Target, a tail assembly chaperone or one domain of it: MTSPIPEGQTFYMDDVNRMYYWFNAEDEQVYSRPYNESEVKDIPVRQMLGALRTEAVEAITLNDQWIADNDAFLLVEAPTQEQLLAQVRALTVQASYQSGTAKRVIRVLAQITGVTV

Starting binder, a 94-residue minibinder: MTREEFRDTLRRVEEALDEGNKSEAFRLLAEVIEYVKENLSPEMRNQFFDVLPDVLIAQLEYNKSKAEKKAEEGDEKAKKVLEAIEVLLDILRS

The site is a largely helical surface of the target, spanning parts of D42–L74 and L91–T113 plus the tail that ends at V117. The binder meets it mainly with helices 1 and 3. All structures and outcomes here are computed by a model, and binding has not been measured. Residues belong to the binder unless marked as the target's.

## Mutant 1

Q59, in helix 3, hydrogen-bonds to the backbone of target Q98. What does Q59V do?

Prediction: A large gain, making this the current lead. Valine gives up the hydrogen bond and rests against target T101, while V55 picks up target V105. A compact nonpolar group probably suits this spot better than a flexible amide.

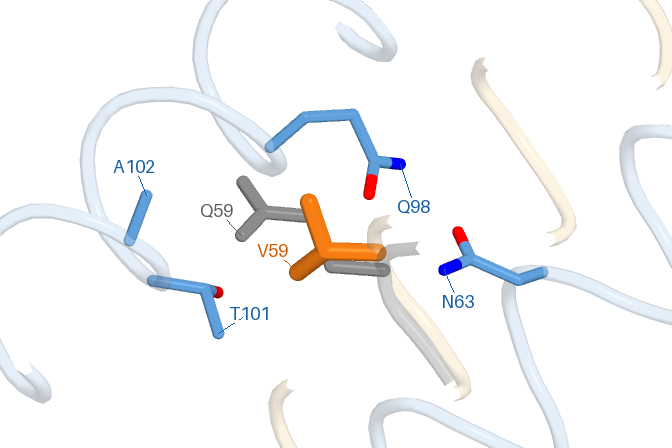
Q59V near target Q98, T101 and A102, with the old side chain gray, the new one orange and target residues blue. Here and below, any dashes link polar atoms that lie close in one sampled model; the text goes by what most predictions agree on, which may be fewer bonds.

## Mutant 2

L10 in helix 1 lies against target I106, L109, A110 and V117, and I33 in helix 2 grazes target L109. How does L10F/I33S fare?

Prediction: It is strongly disfavored by the calculation, which finds no reliable binding arrangement. Phenylalanine may crowd the hydrophobic patch, or serine may weaken the binder's core.

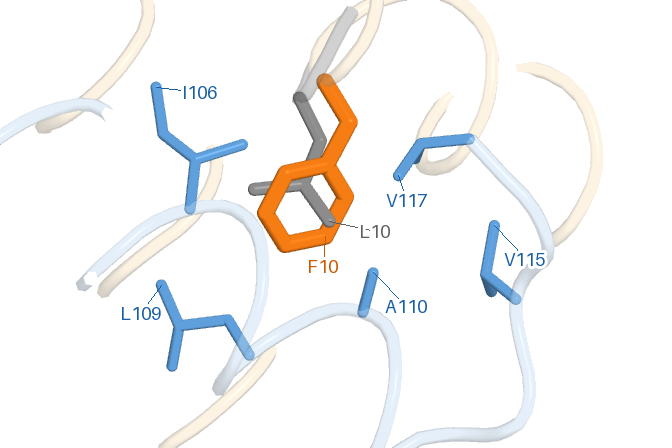
L10F with target I106, L109, A110 and V117.

## Mutant 3

R7 in helix 1 contacts target V115 and T116, while V32 in helix 2 just reaches target L109. What follows from R7E/V32L?

Prediction: A weaker binder is expected. L32 and I33 settle against target L109, but L10 loses it, and E7 keeps only target V115. The shorter reach at position 7 may contribute.

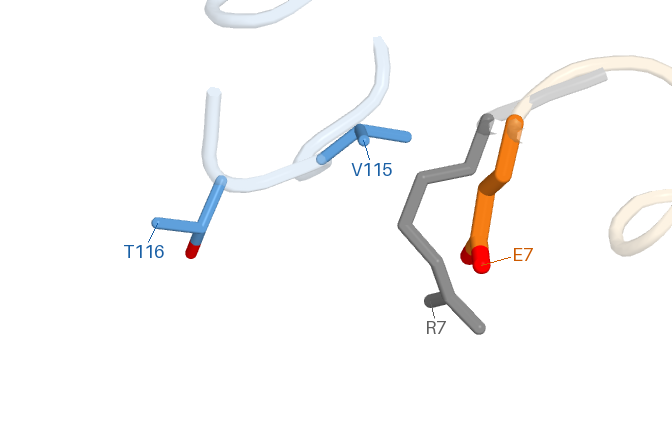
R7E beside target V115 and T116.

## Mutant 4

With R7 again lying along target V115 and T116, what about R7L alone?

Prediction: The model shows a large loss. Leucine retains target V115 but not T116, and F6 loses target V115. Both replacements at position 7 drop target T116, suggesting that arginine's length helps hold the tail.

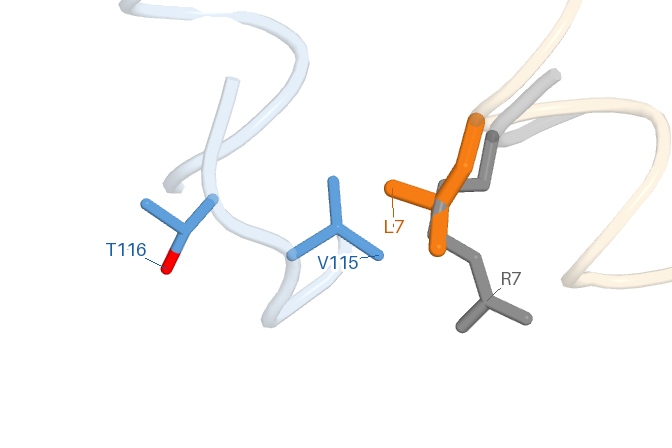
R7L beside target V115 and T116.

## Mutant 5

N63 in helix 3 only brushes target Q98. How does N63D compare?

Prediction: It is far less likely to bind, by the model. Aspartate makes no consistent target contact, although Y62 gains target W66. The contacts explain little here, but a charge may be costly so near the interface.

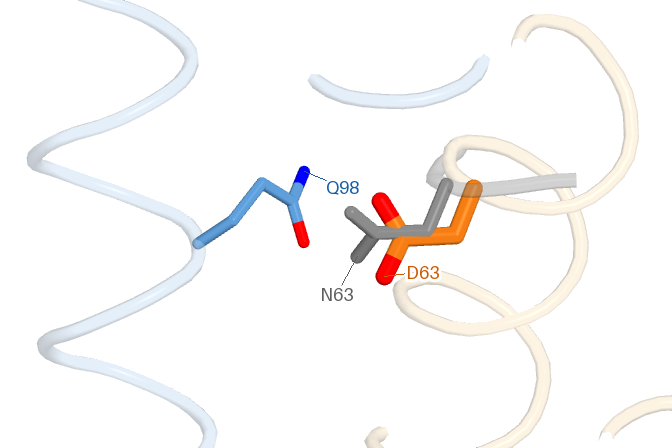
N63D near target Q98.

## Mutant 6

E14 and D50 form salt bridges with target R107 and R53, respectively. Y62 touches target N63, Q94 and Q98, hydrogen-bonding to that Q94. What does E14K/D50S/Y62F do?

Prediction: A large loss, with the binder's placement left uncertain. The edits remove both acids and the tyrosine hydroxyl, and put a positive charge near target R107. Their separate costs are unknown.

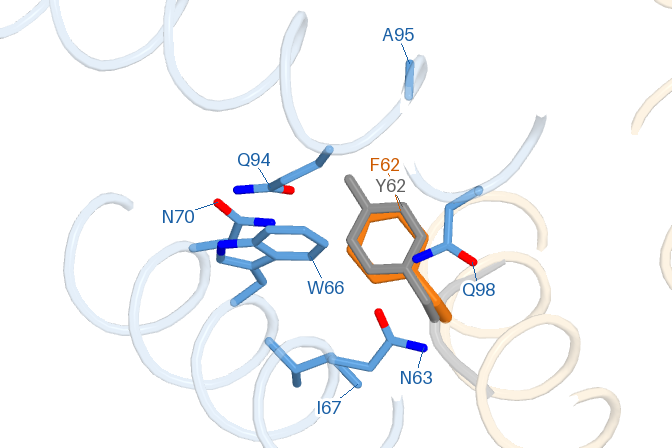
Y62F among target N63, W66, Q94 and Q98.

## Mutant 7

Q47 in helix 3 lightly touches target R46 and L49. What is the effect of Q47I?

Prediction: Essentially no change, so the current lead stays. Isoleucine sits against target L49, but this extra nonpolar contact apparently adds little.

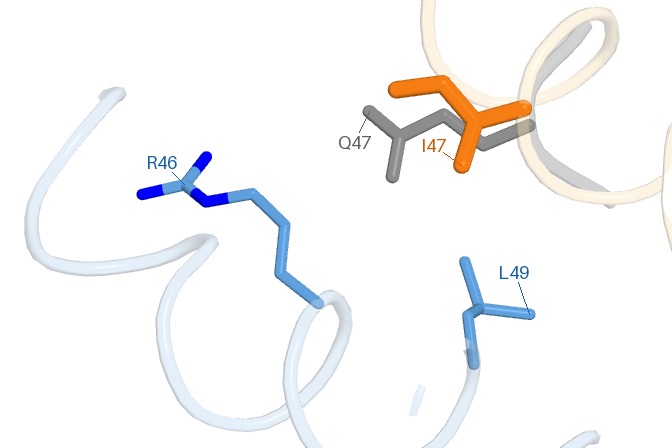
Q47I with target R46 and L49.

## Mutant 8

V13 contacts target I106, E14 pairs with target R107, and V55 touches target L52, A56 and V105. How does V13A/E14L/V55L fare?

Prediction: The calculation favors it, and it becomes the current lead. A13 now only skims target I106, while L14 trades the salt bridge for contact with target K103, I106 and V117. L55 meets target E55, A56, T101 and V105. Broader hydrophobic coverage is a plausible reason, though no single edit can be credited.

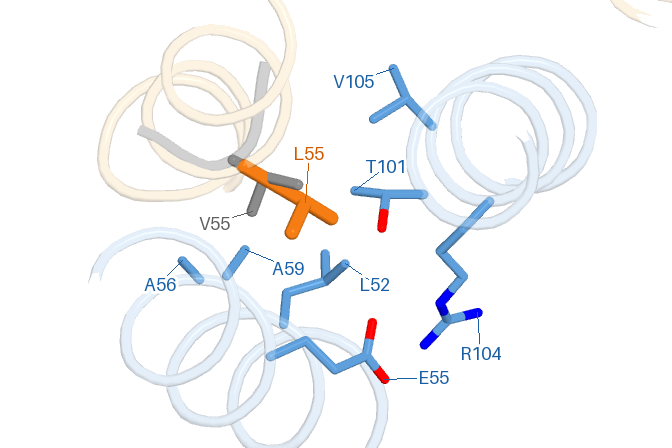
V55L with target E55, A56, T101 and V105.

## Mutant 9

L14 rests on target K103, I106 and V117, and Q47 on target L49. What comes of L14M/Q47R?

Prediction: A gain, and both edits pass into the current lead. M14 keeps target K103 and I106. R47 holds target L49 and adds a salt bridge to target D42. Arginine can offer a nonpolar stem and a charged tip together, which may help, but methionine could also contribute.

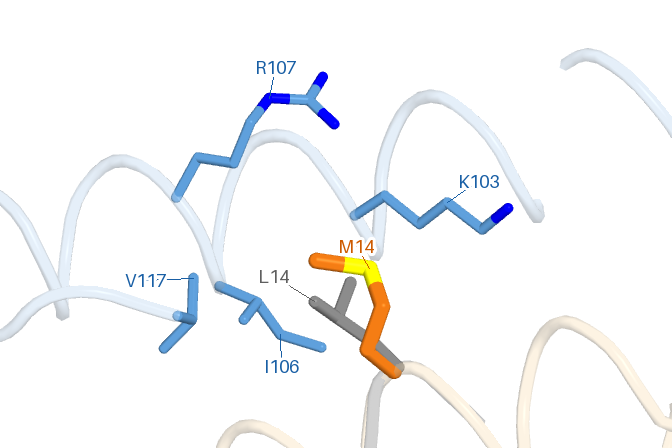
L14M with target K103, I106, R107 and V117.

## Mutant 10

L40, in a loop, touches target I112. The binder's L52, in helix 3, nestles among target L52, V105, V108 and L109. What does L40V/L52K do?

Prediction: A much weaker binder is expected, and no dependable complex emerges. Burying lysine's charge in such a nonpolar pocket is the likeliest cause, though the shorter valine may add to it.

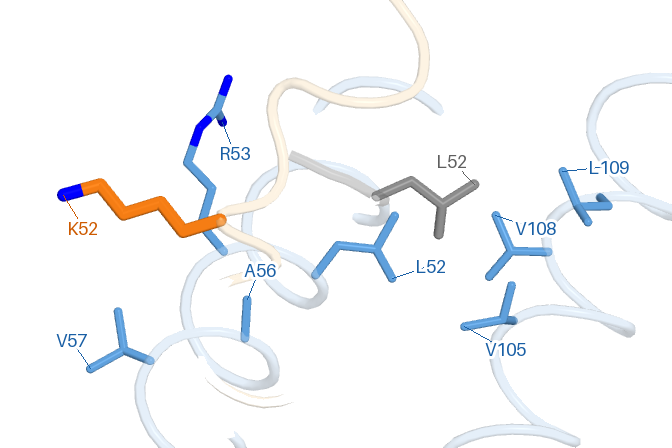
L52K laid onto the earlier pose, among target L52, V105, V108 and L109.

## Mutant 11

A13 skims target I106, D18 pairs with target K103, and F48 in helix 3 spans target V45, M48, L49, L52, V108 and I112. How does A13P/D18P/F48L compare?

Prediction: The calculation strongly disfavors it and cannot place it with confidence. Prolines probably disrupt helix 1, and leucine would fill less of the broad pocket around F48.

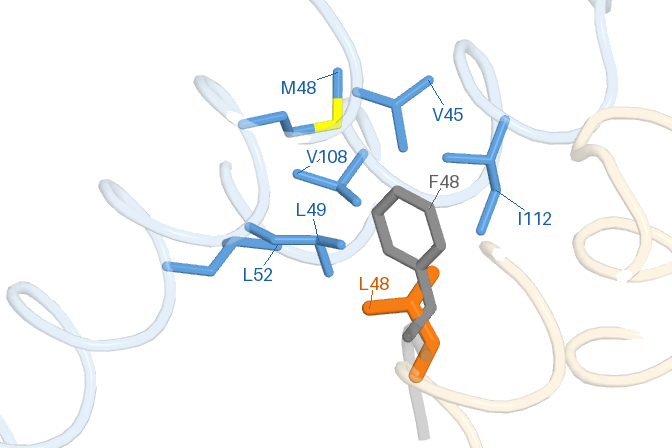
F48L laid onto the earlier pose, near target V45, M48, L49 and I112.

## Mutant 12

L10 contacts target I106, A110 and V117, and L17 contacts target A102 and K103. A58, in helix 3, adjoins target A59 and I60, its backbone hydrogen-bonded to target N63. What about L10K/L17F/A58Q?

Prediction: A large loss, with no trustworthy docking. Lysine brings charge into a hydrophobic patch, and the other edits add bulk. Any of these could be responsible.

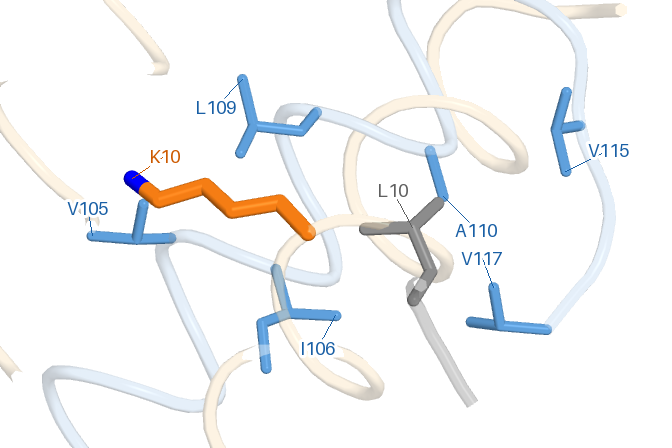
L10K laid onto the earlier pose, near target I106, A110 and V117.

## Mutant 13

D50 now only grazes target R53, while L55 touches target E55, A56, T101 and V105. What follows from D50Q/L55V?

Prediction: Binding is less likely, by the model. Q50 still grazes target R53, and V55 regains target L52 but loses target E55 and T101. This fits a preference for leucine's reach, although removing the acid may also matter.

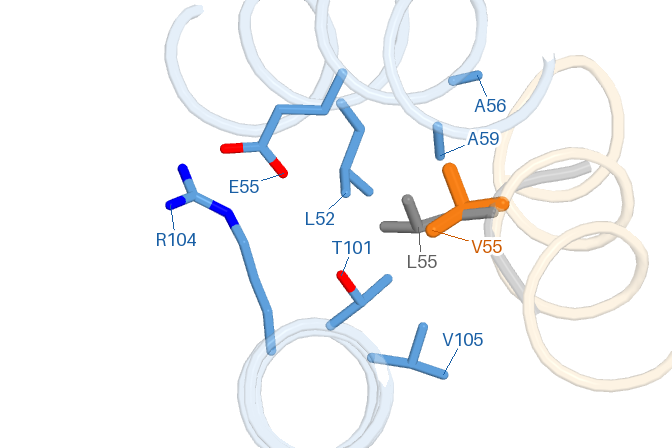
L55V with target L52, E55, T101 and V105.

## Mutant 14

In helix 3, V51 lies against target L52 and R53, while K66 has no lasting target contact. How does V51F/K66V fare?

Prediction: It is disfavored by the calculation. F51 adds target L49 and V66 stays uninvolved, but I33 and V36 both lose target L109. The ring may nudge helix 2 away, or valine may destabilize helix 3.

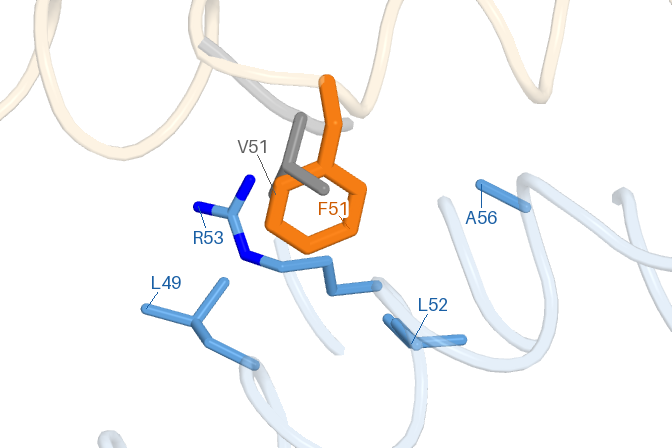
V51F with target L49, L52 and R53.

## Mutant 15

L17 leans on target A102 and K103, and A58 sits by target A59, I60 and N63. What does L17K/A58V do?

Prediction: A far weaker binder is expected, with no convincing bound structure. Lysine could be repelled by target K103, and valine could crowd the neighboring target helix.

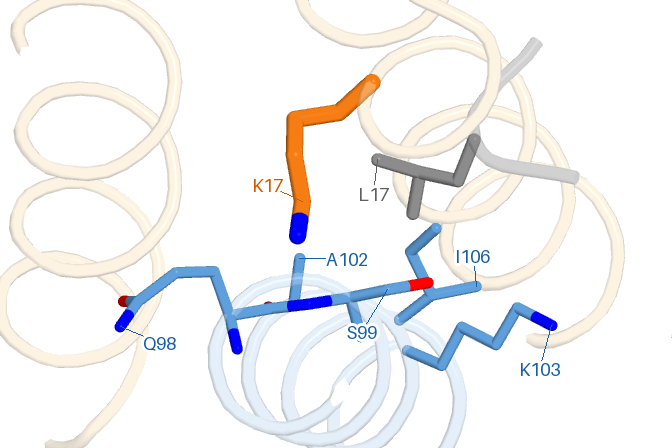
L17K laid onto the earlier pose, near target A102 and K103.

## Mutant 16

A13 in helix 1 makes only glancing contact with target I106. What is the effect of A13R?

Prediction: A large loss, and the model no longer settles on a complex. Earlier leads accommodate valine or alanine here, so a long, charged side chain probably fits poorly beside target I106.

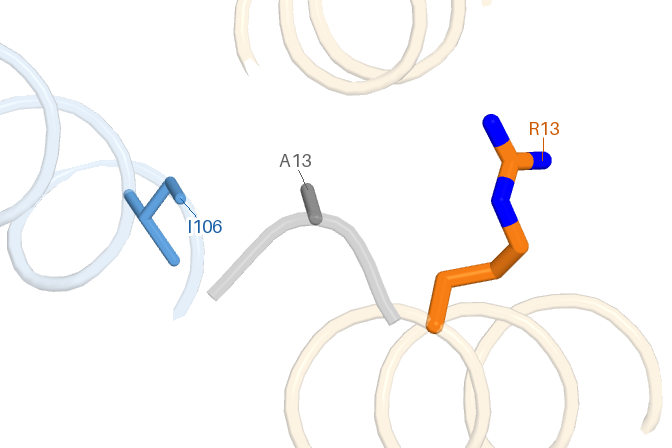
A13R laid onto the earlier pose, beside target I106.

## Mutant 17

A58 touches target A59 and I60 and makes its backbone hydrogen bond to target N63. How does A58V fare by itself?

Prediction: The calculation strongly disfavors it. Valine keeps those interactions and presses against target N63, but V36 loses target L109 and T113, and L40 loses target I112. Extra bulk at this close approach may shift the whole binder.

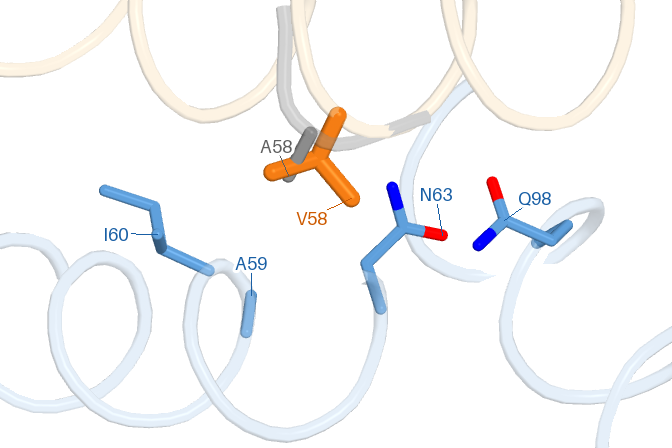
A58V with target A59, I60 and N63.

## Mutant 18

D18 and R47 form salt bridges with target K103 and D42, respectively, and L55 contacts target E55, A56, T101 and V105. What comes of D18E/R47L/L55F?

Prediction: It is much less likely to bind, by the model. E18 still touches target K103 and L47 touches target L49, but both salt bridges are gone. F55 extends to target L52, A59 and R104, while F48 loses target V45 and M48. The wider contact apparently cannot offset the losses.

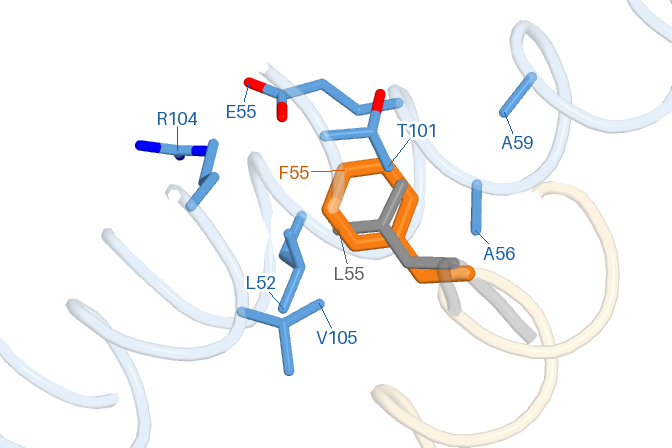
L55F with target L52, A59, R104 and V105.

## Mutant 19

Given A58's contacts with target A59, I60 and N63, what does A58L do?

Prediction: The loss is large. Leucine touches target A59 and N63 but gives up target I60 and the backbone hydrogen bond. Every larger residue tried here comes with a predicted loss, and the valine and leucine single edits suggest there is little room beyond a methyl group.

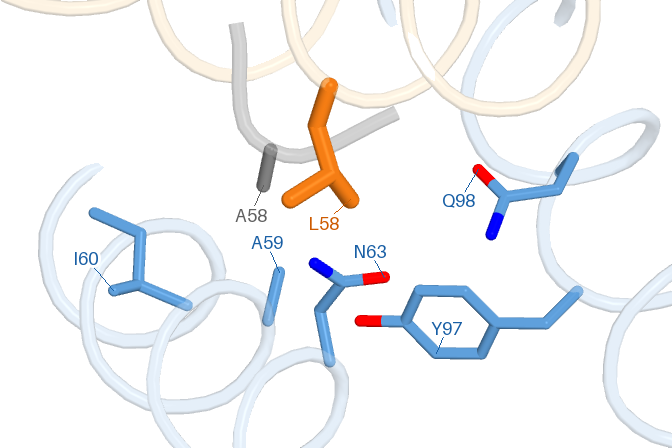
A58L with target A59, I60 and N63.

## What the target wants

The best design overall is mutant 9, which carries V13A/E14M/Q47R/V55L/Q59V relative to the start and is expected to be a much stronger binder.

Its sequence: MTREEFRDTLRRAMEALDEGNKSEAFRLLAEVIEYVKENLSPEMRNRFFDVLPDLLIAVLEYNKSKAEKKAEEGDEKAKKVLEAIEVLLDILRS

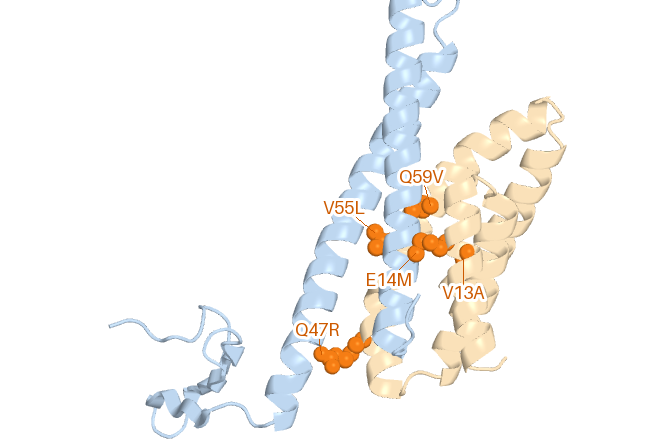
The final complex, with the target pale blue, the binder pale orange and side chains that differ from the start as orange spheres.

The predictions favor a hydrophobic center. F48 and L52 cover the surface formed by target L49, L52, V108 and their neighbors, while L10, M14 and L17 follow the target helix from A102 to A110. Further along helix 3, the favored pattern is leucine at 55, alanine at 58 and valine at 59, with Y62 hydrogen-bonding to target Q94. Q59V is the only gain traced to a single edit.

Around this center, the model prefers a long arginine at 7 along the target's tail and neutral asparagine at 63. The best design also pairs D18 with target K103, R47 with target D42 and K69 with target D71, though no mutant tests those salt bridges separately.

The predictions argue against more bulk at 58 or arginine at 13. Less directly, since these come with other edits, they also disfavor lysine at 10, 17 or 52, phenylalanine at 10, 51 or 55, and proline within helix 1.